# Shaping a minibinder for a Prevotella intermedia DNA-binding protein

A phenylalanine lay among charged and polar neighbors on the β-strands of the target, the single-stranded DNA-binding protein of Prevotella intermedia. A 79-residue, three-helix minibinder was modeled against this surface.

Target sequence: MLNAEIIGNLGCDAETRVNNGEKFYTFRVASSYKYVNKKTGEIVTETTWVSIVSRFLSEGILQYLKKGTKVFIRGRLEVKPYYGKDGKEHIGVNITANEVELCGGKSEDQNTETTESTNTNNNKIEDSDEPF

Starting binder sequence: SEAEYQEMLRQVRESAARFLRELLKDNGGELTDEDEDDVYGFMFNMLNLIGAEFGFEIDLSVEEQHSFVDSFIESFLAQ

All structures and binding effects described here were computed, and none was tested by experiment. Each variant was made from, and compared with, the best design up to that point, called the parent. Mutations always refer to the binder.

## 1. Y40→V and E53→R

In binder helix 2, Y40 rested on target G84 and K85. E53 packed against target F24 and V53, formed a salt bridge with R55, and made a backbone hydrogen bond to N19. Versus the parent, the double mutant was predicted to bind worse and was dropped. It had no reliable placement on the target. Arginine could have repelled target R55, and valine offered less packing surface, but the two effects were not separated.

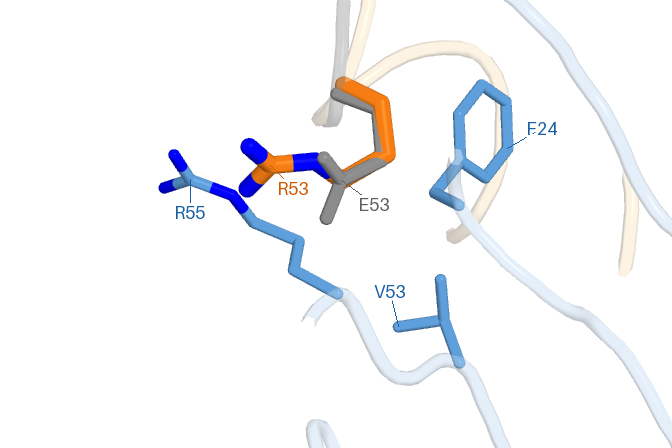
E53→R beside target F24, V53 and R55, with the old side chain gray, the new one orange and target residues blue. Dashes in these pictures mark polar contacts in a single prediction; the discussion ignores those that don't recur across predictions.

## 2. N48→D

This variant altered N48 of helix 2, which only grazed target K80 and N94. Predicted binding was diminished, and the parent stayed. No dependable complex emerged, so contacts could not explain why a carboxylate fared poorly even with a lysine nearby.

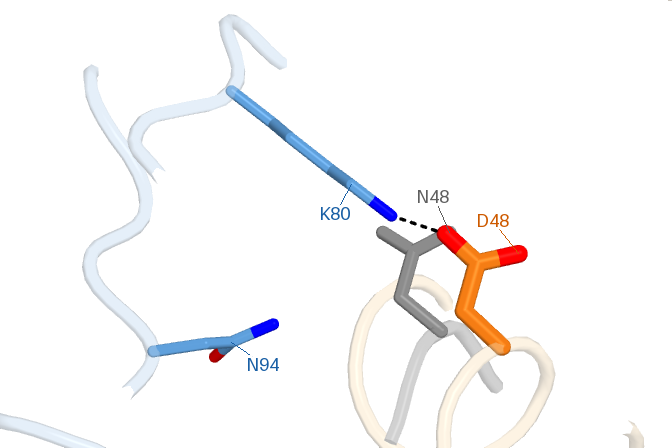
N48→D with target K80 and N94.

## 3. D37→E

D37, in helix 2, hydrogen-bonded to the backbone of target K85. Relative to the parent, D37→E made the modeled interaction stronger and was carried forward. Glutamate packed along target G84, K85 and D86 and hydrogen-bonded to the backbones of both K85 and D86. Binder F44 also gained contact with target K80 and P81. The extra methylene probably gave better reach into the loop, outweighing the like charge of D86.

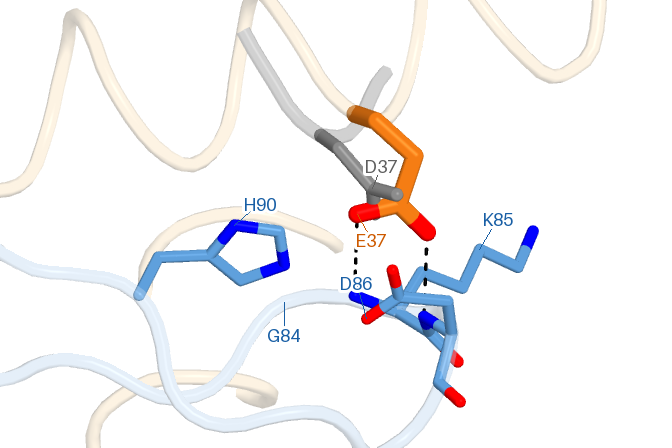
D37→E with target G84, K85, D86 and H90.

## 4. R18→V

Binder R18, in helix 1, lay against target E15 and formed a salt bridge with it. In the prediction the change to valine seemed to help, and this variant became the parent. Valine scarcely reached target E15. Binder E14 recovered a salt bridge to target R17 seen in the starting design, while binder S15 lost its hydrogen bond to that arginine. Removing a positive charge near R17 may have been favorable, although the contacts left the cause uncertain.

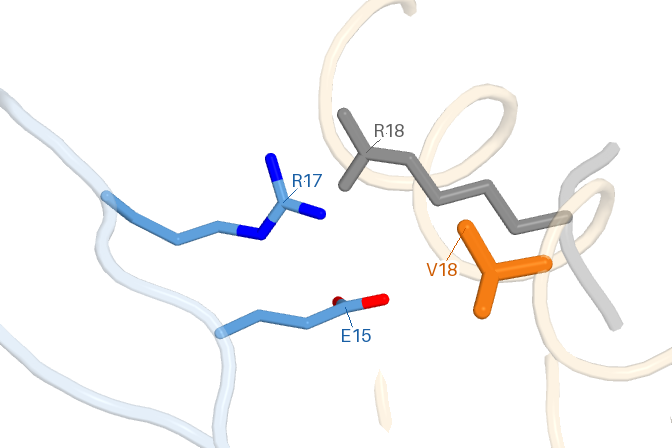
R18→V with target E15 and R17.

## 5. S15→Y

Binder S15, in helix 1, hydrogen-bonded to target E15. Versus the parent, S15→Y was predicted to bind far worse and was discarded. Tyrosine packed against target C12, E15, R17 and T26 and hydrogen-bonded to the T26 backbone, but the bond to E15 was gone. A bulky ring may have crowded a space suited to serine, despite touching more of the target.

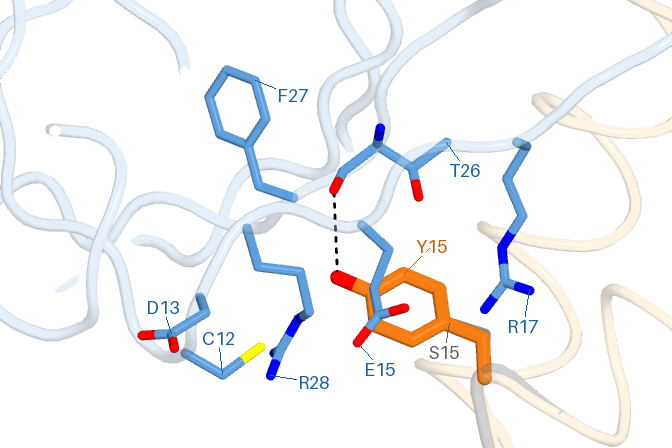
S15→Y with target C12, E15, R17 and T26.

## 6. Q11→R and E36→K

This pair replaced Q11 of helix 1, which lay on target R17 and hydrogen-bonded to the backbone of target V18, and E36 of helix 2, which formed a salt bridge with target K85. Computed binding was greatly diminished, and neither mutation was kept. The binder could not be placed with confidence. Each mutation put a positive charge where the old residue had met a positive target side chain, so either or both could have caused repulsion.

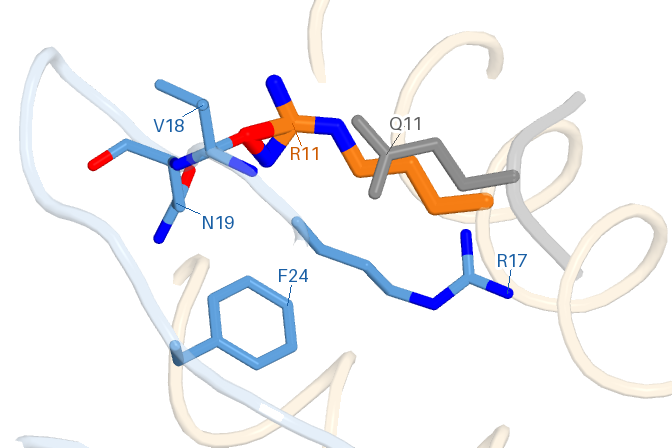
Q11→R with target R17, V18, N19 and F24.

## 7. F54→N

F54, in helix 2, packed against target N19 and F24. Relative to the parent, F54→N made the predicted interaction much weaker and was rejected. Asparagine still touched N19 but no longer reached F24. Binder E14 lost its salt bridge to target R17, and binder E53 its hydrogen bond to N19. New hydrogen bonds from binder Q11 and S15 to R17 apparently could not replace the packing of two aromatic rings.

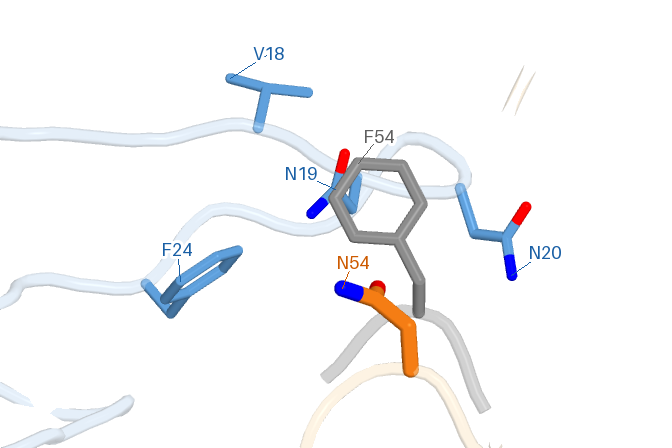
F54→N with target V18, N19, N20 and F24.

## 8. Q11→P

Binder Q11 lay against target R17, with a hydrogen bond to the backbone of target V18. The change to proline appeared to hurt badly in the model, so glutamine remained. Proline touched target F24 but lost both original interactions. Other contacts rearranged too, with binder F44 leaving target K80 and P81. Proline has no polar side-chain group and tends to bend helices, and either property could have disturbed the fit.

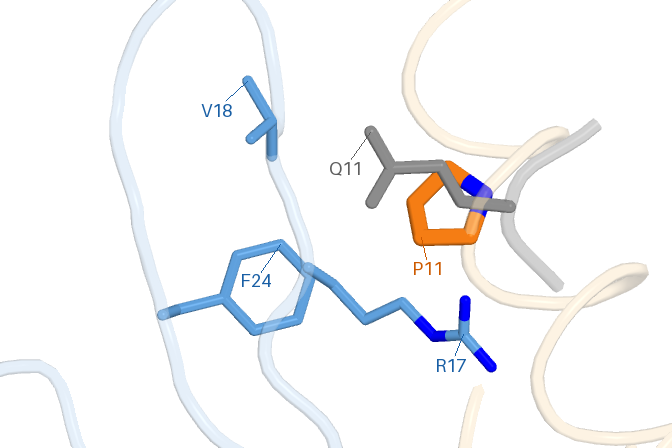
Q11→P with target R17, V18 and F24.

## 9. E4→K and K25→R

Neither E4 nor K25, both in helix 1, had a persistent contact with the target. Versus the parent, the double mutant was predicted to bind better, and both mutations were carried forward. K4 hydrogen-bonded to target N19 and N20, whereas R25 still made no steady contact. Lysine's long reach and donor group offered a plausible explanation, but its contribution was never isolated.

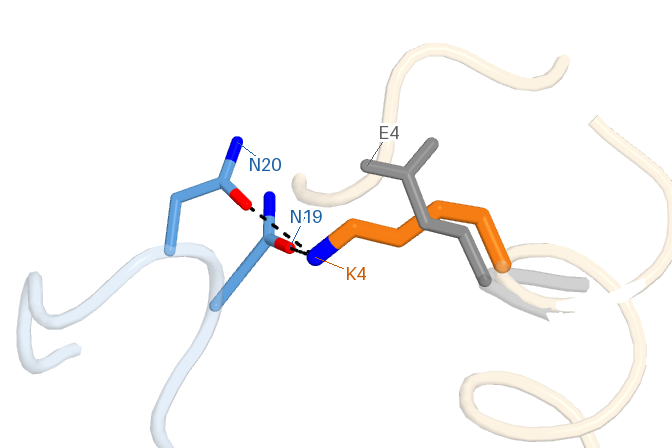
E4→K with target N19 and N20.

## 10. D38→E and L49→F

Two helix 2 residues were changed here: D38, which had no regular target partner, and L49, which nestled against target S51, I52, V53 and N94. Predicted binding was sharply diminished, and the pair was abandoned. Modeling gave no trustworthy bound arrangement. A rigid phenyl ring may have been too large for leucine's place on the strands, though a cost from D38→E could not be excluded.

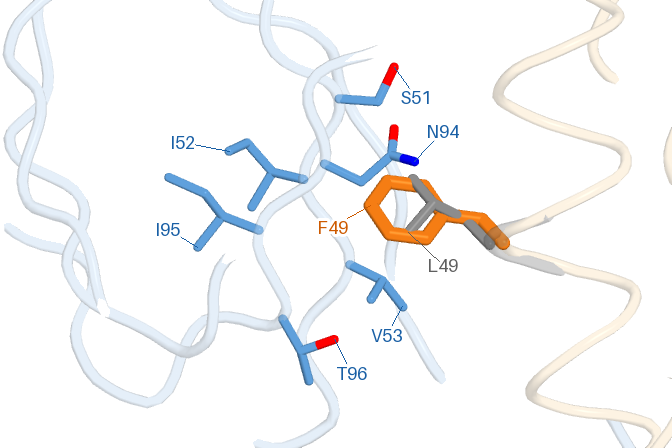
L49→F with target S51, I52, V53 and N94.

## 11. I50→Y

I50, in helix 2, packed against target F24. Relative to the parent, I50→Y made the computed interaction weaker and was not retained. Tyrosine touched target R17 and T26 as well as F24. Binder N45 gained a backbone hydrogen bond to target N94, but binder E53 lost its packing on target V53. The larger ring may have shifted the helix from its preferred seat.

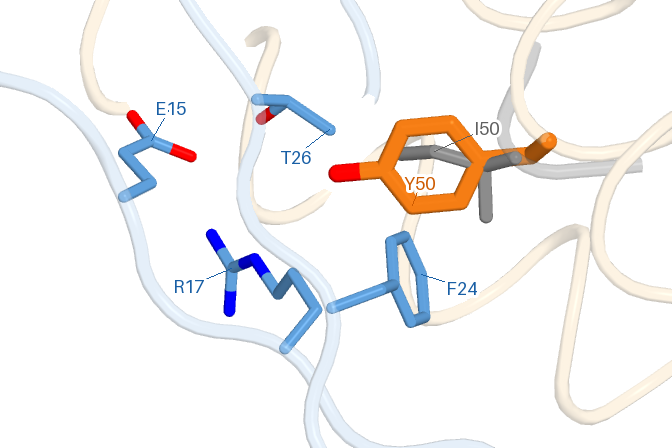
I50→Y with target E15, R17, F24 and T26.

## 12. D26→E

Binder D26, in helix 1, made no lasting contact with the target. The change to glutamate seemed to do little or nothing to predicted binding, so the parent was kept. The longer side chain did form a salt bridge with target K67. Such a pair at the edge of an interface may barely repay the cost of shedding water and immobilizing flexible side chains.

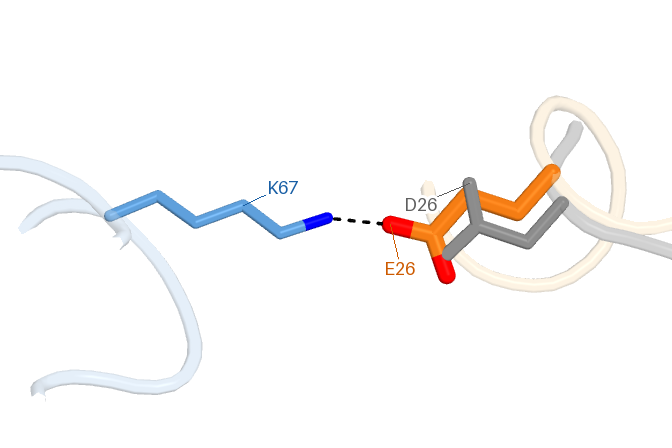
D26→E with target K67.

## 13. S15→E and G41→D

Binder S15 hydrogen-bonded to target E15, while G41 of helix 2 only brushed target Y82. Versus the parent, the double mutant was expected to bind far worse and was set aside. The new glutamate formed a salt bridge with target R17 and a hydrogen bond to T26, but also pressed against the like-charged target E15. The aspartate paired with target R28 and hydrogen-bonded to Y82. Crowding or burial of charge at either position might have outweighed these new bonds.

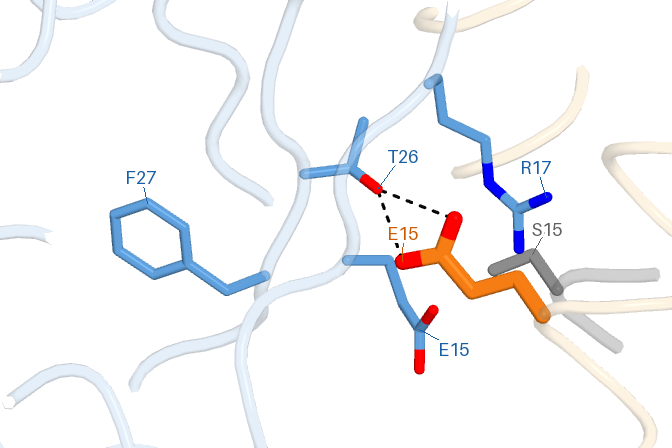
S15→E with target E15, R17, T26 and F27.

## 14. Q65→F

This variant replaced Q65 of helix 3, which made only glancing contact with target Y82. Modeled binding was enhanced, and Q65→F joined the parent. Phenylalanine packed against Y82, and binder N45 regained a hydrogen bond to target S51, with packing there as well. The tyrosine ring, already touched by binder F44, probably suited an aromatic partner better than a polar amide.

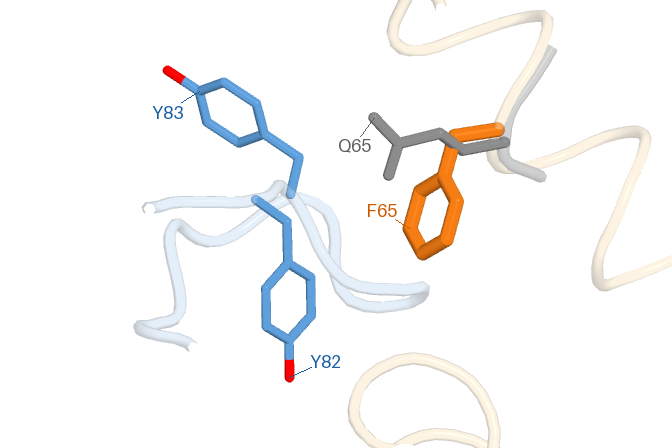
Q65→F with target Y82 and Y83.

## 15. E22→N and F42→Y

Binder E22, in helix 1, scarcely touched target K67, and F42, in helix 2, lay against target R28. Relative to the parent, the pair made the predicted interaction neither clearly stronger nor weaker, and it was not adopted. Asparagine had no steady partner, while tyrosine preserved the packing on R28. Either ring could presumably sit against the arginine, with no evident benefit from the hydroxyl.

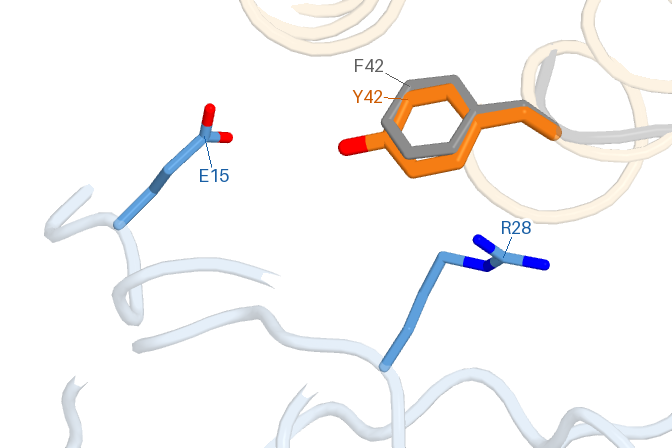
F42→Y with target E15 and R28.

## 16. N45→I

N45, in helix 2, hydrogen-bonded to target S51 and packed against S51 and N94. The change to isoleucine seemed to hurt predicted binding severely, and asparagine stayed. Isoleucine touched target S51 and G92 but could not supply the hydrogen bond. Binder L49 lost contact with target I52, although binder N48 gained a hydrogen bond to target K80. A branched hydrocarbon probably matched this polar patch poorly.

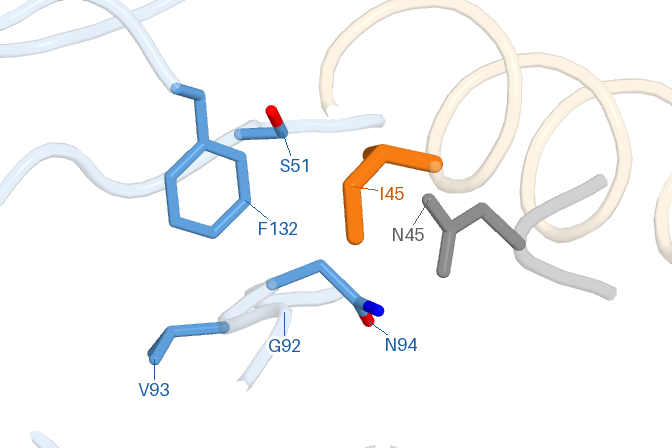
N45→I with target S51, G92, V93 and N94.

## 17. E37→M and E57→G

Binder E37 lay along target G84, K85 and D86, hydrogen-bonding to the loop backbone, whereas E57, in a binder loop, had no consistent target contact. Versus the parent, the double mutant was predicted to bind worse and was not kept. Methionine preserved the packing and added target H90, but lost the hydrogen bonds. That loss may have mattered more than relieving repulsion from D86. Glycine made no steady contact, yet could also have contributed by loosening the binder loop.

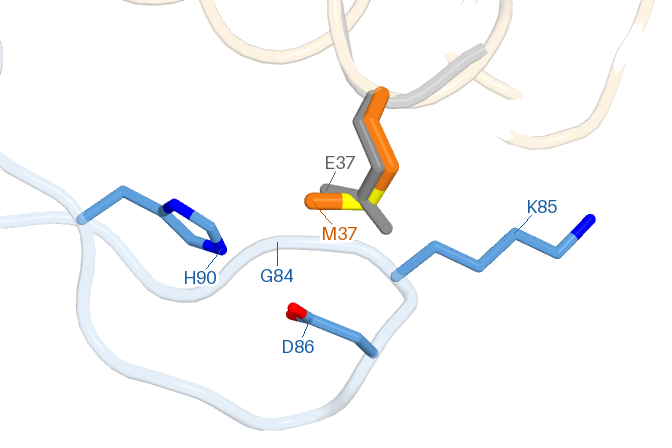
E37→M with target G84, K85, D86 and H90.

## What the target favored

The best design was variant 14, carrying E4→K, R18→V, K25→R, D37→E and Q65→F. It was predicted to bind far better than the starting design, with a confidently modeled interface.

Final binder sequence: SEAKYQEMLRQVRESAAVFLRELLRDNGGELTDEDEEDVYGFMFNMLNLIGAEFGFEIDLSVEEFHSFVDSFIESFLAQ

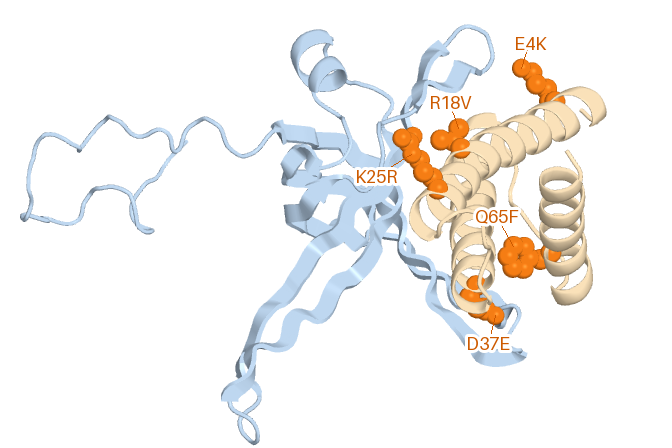
The final complex, with the target pale blue, the binder pale orange and side chains that differ from the start shown as orange spheres.

The predictions favored an interface centered on binder helix 2. Target F24 was best served by aromatic F54 and aliphatic I50, and the strand around target S51 by the amide of N45 beside L49. Neutral asparagine was preferred to aspartate at binder position 48. Target Y82 suited the rings of binder F44 and F65, while target R28 appeared to accept phenylalanine or tyrosine at position 42.

Around this center, the models favored polar side chains of the proper reach: binder E37 for the backbone of target K85 and D86, Q11 for the backbone of target V18, and small S15 for target E15. Binder K4 probably added support at target N19 and N20. Acidic binder E14, E36 and E53 complemented target R17, K85 and R55, although none was mutated alone. Valine was preferred to arginine at binder position 18.

The predictions argued against proline at binder position 11, tyrosine at 15 or 50, isoleucine at 45 and a small polar residue at 54. Paired mutations also suggested avoiding extra bulk at 49 and positive charges facing the target's basic residues. Additional contacts were no guarantee of better predicted binding, which seemed to depend more on preserving close packing and well-placed hydrogen bonds.